# Reshaping a nanobody against a bacterial tRNA-binding protein

The surface our nanobody covers is a patch of strands and loops, with the edge of a helix, on a bacterial tRNA-binding protein. It mixes small hydrophobic side chains with charges of both signs.

Target: MAIDFDQFLAVDMRVGRVAAVEEFPQARKPAWKLTIDFGPEIGVKRSSAQITNYGREELEGRLVVAVVNFPPRQIGPSMSEVLCLGASDEEGQIILLEPRSDVPLGARVE

Starting nanobody: EVQLQASGGGLVQPGGSLRLSCAASGILGSIPMTSWYRQAPGKQREVVATITKRGKTNYQDSVEGRFTISRDMAKNTVYLQMNSLKPEDTAVYFCNAIVEDDDVNRYWGQGTQVTVSS

In silico complex, binder last:
């Protein structure tokens, strides 16, 4: 089903940098709790992400792309505020999207 | 209350060096990431370097190889060593900390001016 341009514009996707990675044992499926810095305008956001195929050190400091305009979602004791974007590989693991070159934190995907 | 004190700015010739310091106090919790930002006249504030709790560093492409972020855990202080300075590096530099206790918050230090001019 085709979409119009207004539908594309409604999804606010931004570049952020992972500041912290915490274990999330309360999650029903294996997940990390992420603290992500989207720059001074958008601010710092939390996300629960099923990306334990990545180690903690691989994620710390990494650039990610996330949808930032979902309503916050309660997941156990934590609030998930953004959705990190990725694509599934042949084994069904999520491979994260990221910019190939430097961009400002909070840069909008367009 | 969390306070960040930035210092070490000044006037320097192109090719020169400066070392900025950011001392933190009043922290009740962890600091997942400390960063240096800069704001040139007429531009938006941009991140130039970050360091995580575990010591992982990241740099803006334009400063990589010239700037080094580091920290002294005993003094609760983060540094930015700036080498091979260029006129384009002229800006007000701000330190920034992400602090996690009950919630996650961002704190800013006062700016310190760096001017690179002959």
């Amino acid at each position: 089903m085709a979409i119009d341009f207004d539908q594309f514009l409604a999804v606010d996707m931004r570049v952020g940098r992972v500041a912290a990675v915490e274990e999330f044992p309360q999650a029903r499926k294996p997940a990390w709790k992420l603290t992500i810095d989207f720059g001074p305008e958008i601010g710092v956001k939390r996300s629960s992400a099923q990306i334990t195929n990545y180690g903690r050190e691989e994620l710390e400091g990494r650039l990610v792309v996330a949808v930032v305009n979902f309503p916050p979602r309660q997941i156990g004791p934590s609030m998930s505020e953004v959705l990190c974007l990725g694509a599934s590989d042949e084994e069904g693991q999520i491979i994260l999207l990221e910019p190939r070159s430097d961009v400002p934190l909070g840069a909008r995907v367009e | 209350e969390v306070q960040l004190q930035a210092s070490g700015g000044g006037l320097v010739q192109p090719g020169g060096s400066l070392r900025l310091s950011c001392a933190a106090s009043g922290i009740l919790g962890s600091i997942p990431m400390t960063s240096w930002y800069r704001q040139a006249p007429g531009k938006q504030r941009e991140v130039v370097a970050t360091i995580t709790k575990r010591g992982k560093t990241n740099y803006q492409d334009s400063v990589e190889g010239r700037f080094t972020i580091s920290r002294d855990m005993a003094k609760n202080t983060v540094y930015l060593q700036m080498n091979s300075l260029k006129p384009e590096d002229t800006a007000v530099y701000f330190c920034n900390a992400i602090v996690e206790d009950d919630d996650v918050n961002r704190y800013w230090g006062q700016g310190t001016q760096v001017t690179v001019s002959s």

Structures and changes in binding here all come from computation, not experiment. Numbering is sequential along each chain, without an antibody scheme.

Initially, the binder's CDR1 lies over target Ala19 and Ala20, CDR2 meets Glu60, and CDR3 covers Asp37, Val44 and Arg46. We compare each variant with the baseline, the best design so far.

## 1. Arg54 to Gly, Thr57 to Ile, Asp102 to Glu

This variant is predicted to bind better than the starting nanobody. In CDR2, Arg54 forms a salt bridge with target Glu60 but also lies against target Arg56. Glycine removes that meeting of like charges and hydrogen-bonds to Glu60 through its backbone. Binder positions 57 and 102 make no lasting contact before or after, so position 54 is the likeliest explanation, though it is not isolated. All three substitutions enter the baseline.

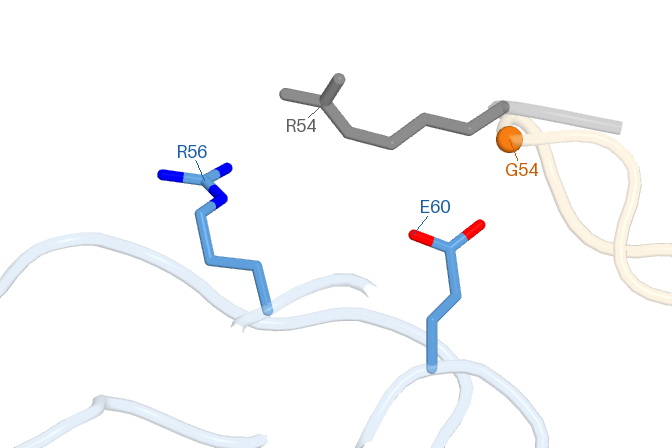
Arg54 to Gly beside target Arg56 and Glu60, with the old side chain gray, the new orange and target residues blue. In every panel, a dashed line is a polar contact in that particular model; a bond that most other predictions lack is treated as absent in the text.

## 2. Gly54 to Phe, Ile98 to Phe, Arg106 to His

Predicted binding is far worse, with no reliable placement of the nanobody. In the baseline, CDR3's Ile98 rests on target Asp37 and Val44, while Arg106 pairs with Asp37. The new rings may crowd the interface, but we cannot assign the blame.

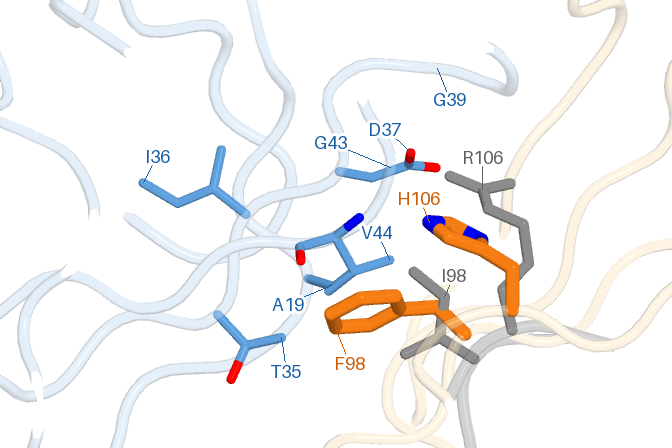
Arg106 to His and Ile98 to Phe, overlaid on the earlier pose near target Asp37, Gly39 and Val44.

## 3. Pro32 to Leu

Leucine here is predicted to bind better. Proline in CDR1 sits against target Ala19 and Ala20; leucine keeps Ala20 and trades Ala19 for Thr35. Its longer, branched side chain plausibly covers these small residues more fully. Leu32 joins the baseline.

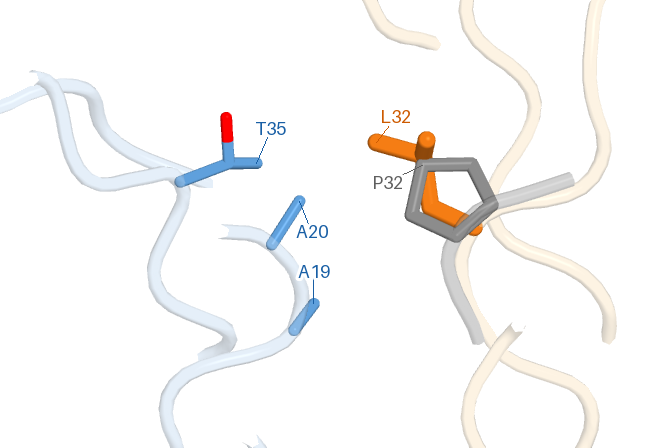
Pro32 to Leu with target Ala19, Ala20 and Thr35.

## 4. Lys53 to Pro

The prediction is for worse binding. Lysine in CDR2 only grazes target Glu60, and proline grazes both Glu60 and Ala19. Elsewhere, binder Val104 loses touch with target Thr35. These contacts explain little, though proline's rigid backbone may strain the loop.

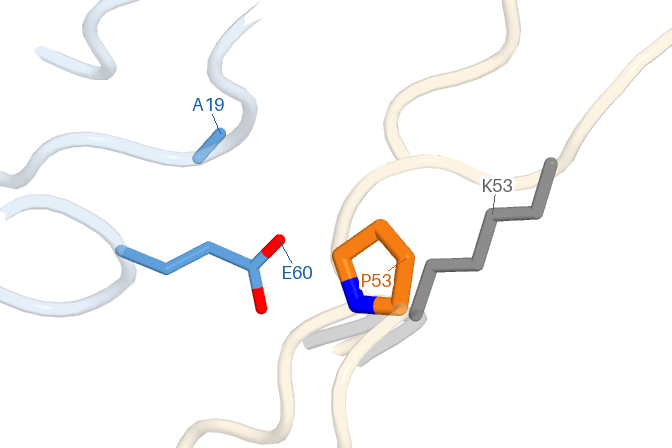
Lys53 to Pro near target Ala19 and Glu60.

## 5. Glu100 to Tyr

This variant is predicted to bind about as well as the baseline. CDR3's glutamate makes a salt bridge with target Arg46 but sits near the like-charged Glu22. Tyrosine gives up both and just brushes Arg46, so lost attraction and relieved repulsion may cancel. We keep Glu100.

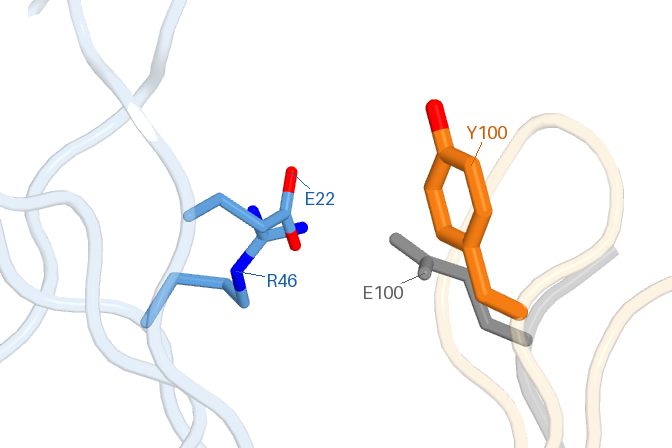
Glu100 to Tyr with target Glu22 and Arg46.

## 6. Lys53 to Asn

Predicted binding is essentially unchanged. Asparagine, like lysine, makes only glancing contact with target Glu60. The positive charge therefore seems dispensable, which suggests that proline's cost comes from its shape. Lys53 stays.

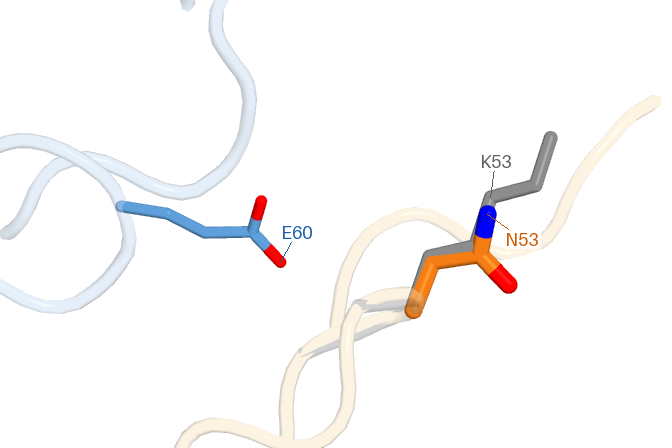
Lys53 to Asn near target Glu60.

## 7. Ile98 to Tyr

With this single substitution, the nanobody is predicted to bind far worse, and its position becomes uncertain. Isoleucine fits against target Asp37 and Val44, where a long, rigid ring probably lacks room. Crowding could also account for variant 2, with its Phe98.

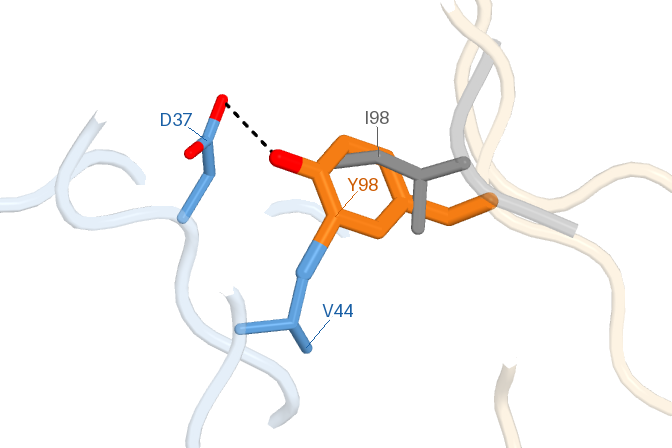
Ile98 to Tyr with target Asp37 and Val44.

## 8. Gly54 to Lys

Lysine is predicted to bind worse. It lies against target Glu60, but glycine's backbone hydrogen bond is lost, and a positive charge returns beside target Arg56. This echoes the original arginine and supports the inference that a long, basic side chain suits this spot poorly.

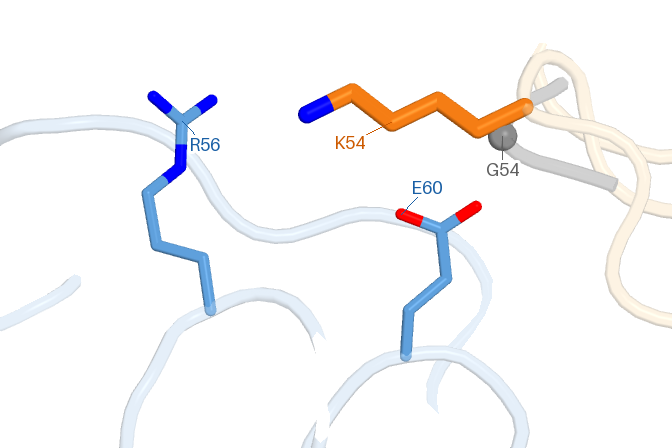
Gly54 to Lys beside target Arg56 and Glu60.

## 9. Thr52 to Ser, Gly54 to Lys, Ile98 to Asn

Together these are predicted to bind far worse, leaving no trustworthy complex to inspect. In the baseline, Thr52 of CDR2 both touches and hydrogen-bonds to target Glu60. Serine removes its methyl group, while asparagine puts a polar group where Ile98 meets target Val44. Lys54 alone costs less, so one or both probably add to the loss.

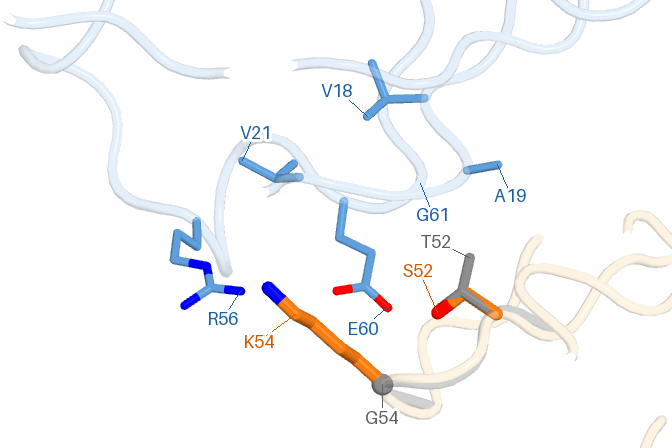
Thr52 to Ser and Gly54 to Lys, overlaid on the earlier pose near target Ala19, Arg56 and Glu60.

## 10. Lys56 to Arg

We see no real change in predicted binding. CDR2's lysine forms a salt bridge with target Glu57, hydrogen-bonds to its backbone and touches Glu60. Arginine keeps only the Glu60 contact, so the Glu57 interactions appear replaceable. The baseline retains lysine.

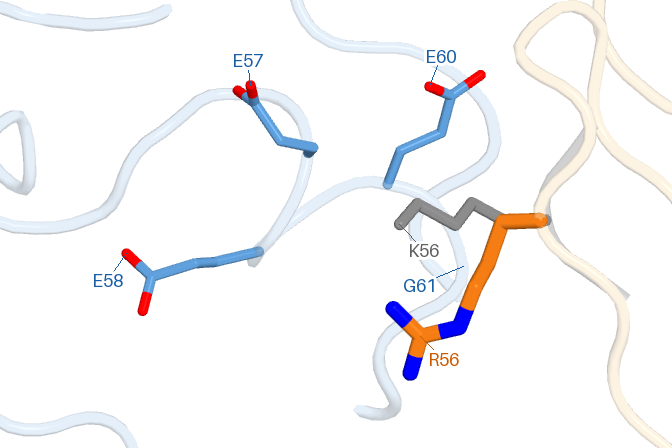
Lys56 to Arg near target Glu57 and Glu60.

## 11. Met33 to Trp, Lys56 to His, Arg106 to Phe

This combination is predicted to bind far worse, with no dependable docking. CDR1's flexible Met33 lies across target Ala19 and Asp37, where tryptophan may be too bulky. Binder Lys56 and Arg106 also give up their salt bridges, and the effects cannot be separated.

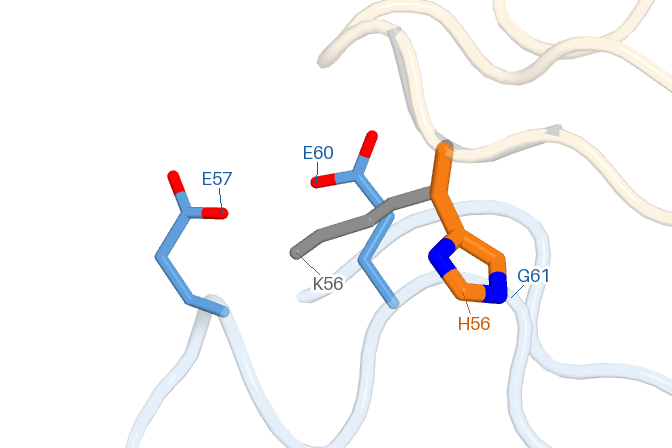
Lys56 to His, overlaid on the earlier pose near target Glu57, Glu60 and Gly61.

## 12. Lys53 to Asp, Gly54 to Asn, Asn58 to Asp

Far worse binding is predicted, and the complex is poorly defined. Baseline Asn58 hydrogen-bonds to target Arg17 and the backbone of Gly61. Aspartate could pair with the arginine, but cannot donate a hydrogen bond as the amide does. Making CDR2 more acidic near target Glu60, or replacing its glycine, could also be responsible.

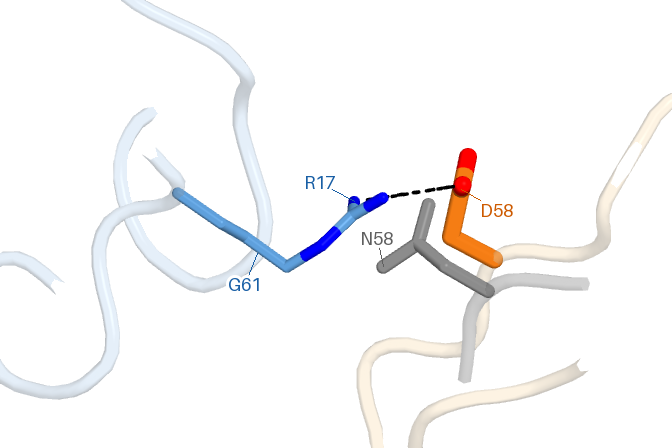
Asn58 to Asp with target Arg17 and Gly61.

## 13. Met33 to Trp, Gly54 to His, Asn58 to Asp

The variant is predicted to bind far worse and cannot be placed with confidence. It alters the residues facing target Ala19, Glu60 and Arg17 at once. Trp33 and Asp58 each recur from an earlier large loss, but neither is tested alone, so they remain only suspects.

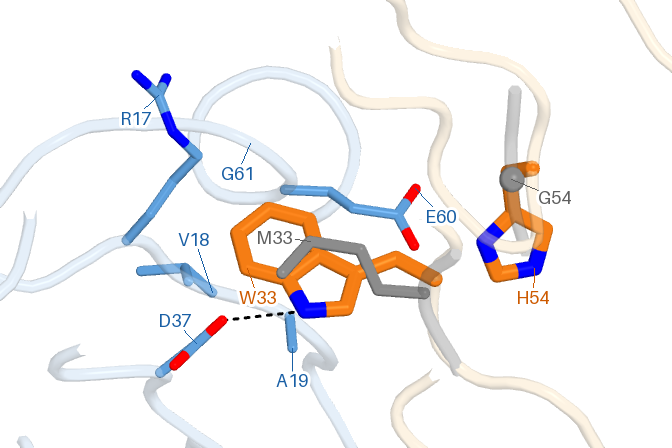
Met33 to Trp and Gly54 to His near target Arg17, Ala19, Asp37 and Glu60.

## 14. Arg106 to Ser

Serine is predicted to bind better. CDR3 gives up arginine's salt bridge to target Asp37 and its hydrogen bond to the Gly39 backbone, and serine merely skims Val44. Elsewhere, however, the binder's framework Tyr37 gains a hydrogen bond to target Asp37, while its Met33 and Thr50 come against target Arg17. A small side chain may let the surfaces settle together, which the rings tried here would not. Ser106 enters the baseline.

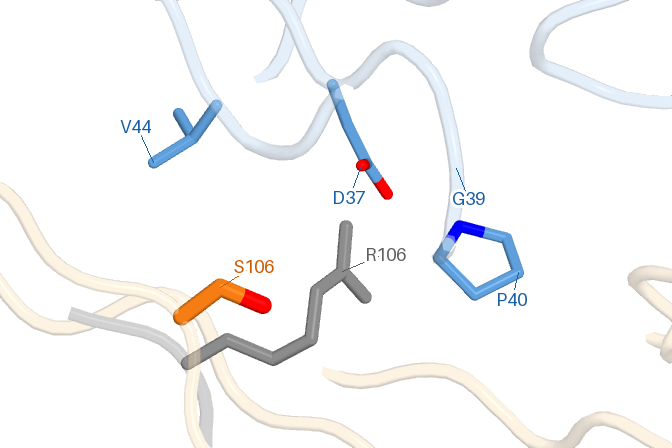
Arg106 to Ser near target Asp37, Gly39, Pro40 and Val44.

## 15. Val99 to Ile

The prediction is about level with the baseline. Neither side chain at this CDR3 position makes sustained contact with the target, so the extra carbon has little to act on. Val99 remains.

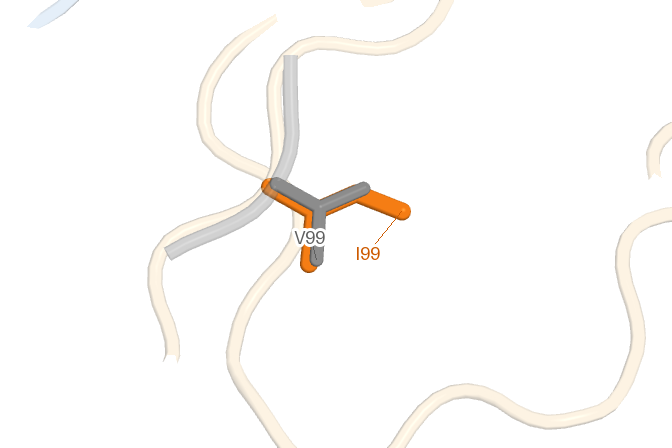
Val99 to Ile, with no target residue close enough to draw.

## 16. Leu28 to Gly

Removing this side chain leaves predicted binding much the same. Neither residue at this CDR1 position steadily engages the target, and we keep leucine.

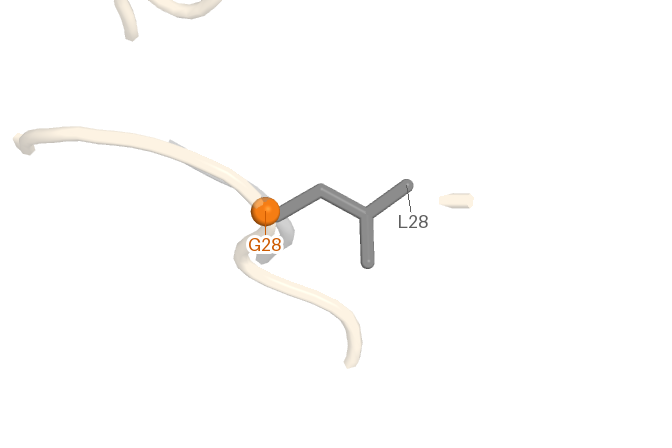
Leu28 to Gly, with no target residue near enough to show.

## What this target wants from a binder

The best design is variant 14, which carries Pro32 to Leu, Arg54 to Gly, Thr57 to Ile, Asp102 to Glu and Arg106 to Ser. It is predicted to bind far better than the starting nanobody, with a confidently modelled interface.

Final nanobody: EVQLQASGGGLVQPGGSLRLSCAASGILGSILMTSWYRQAPGKQREVVATITKGGKINYQDSVEGRFTISRDMAKNTVYLQMNSLKPEDTAVYFCNAIVEDEDVNSYWGQGTQVTVSS

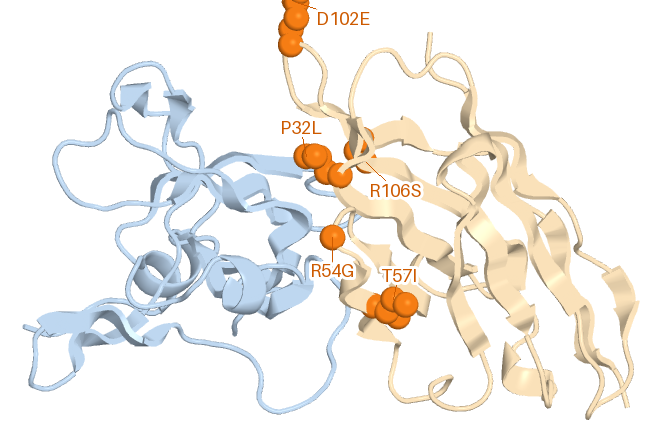
The final complex, with the target pale blue, the binder pale orange and side chains that differ from the start as orange spheres.

The predictions favor aliphatic side chains over the target's strands: binder Leu32 on Ala20 and Thr35, and Ile98 on Asp37 and Val44. Binder Met33 and Val104 extend that cover, while framework Tyr37 and Trp108 meet target Pro40, though their individual contributions are untested.

Around target Glu60, the favored arrangement is hydrogen bonding from binder Thr52 and the backbone of Gly54, with Asn58 engaging target Arg17 nearby. At binder position 106, a small serine is preferred to arginine. Salt bridges are no guarantee of predicted strength: those from binder positions 56 and 100 can go with little effect, and those from 54 and 106 disappear in improved variants.

The predictions argue against an aromatic ring at binder position 98, proline at 53, and a long, positively charged side chain at 54, beside the target's Arg56.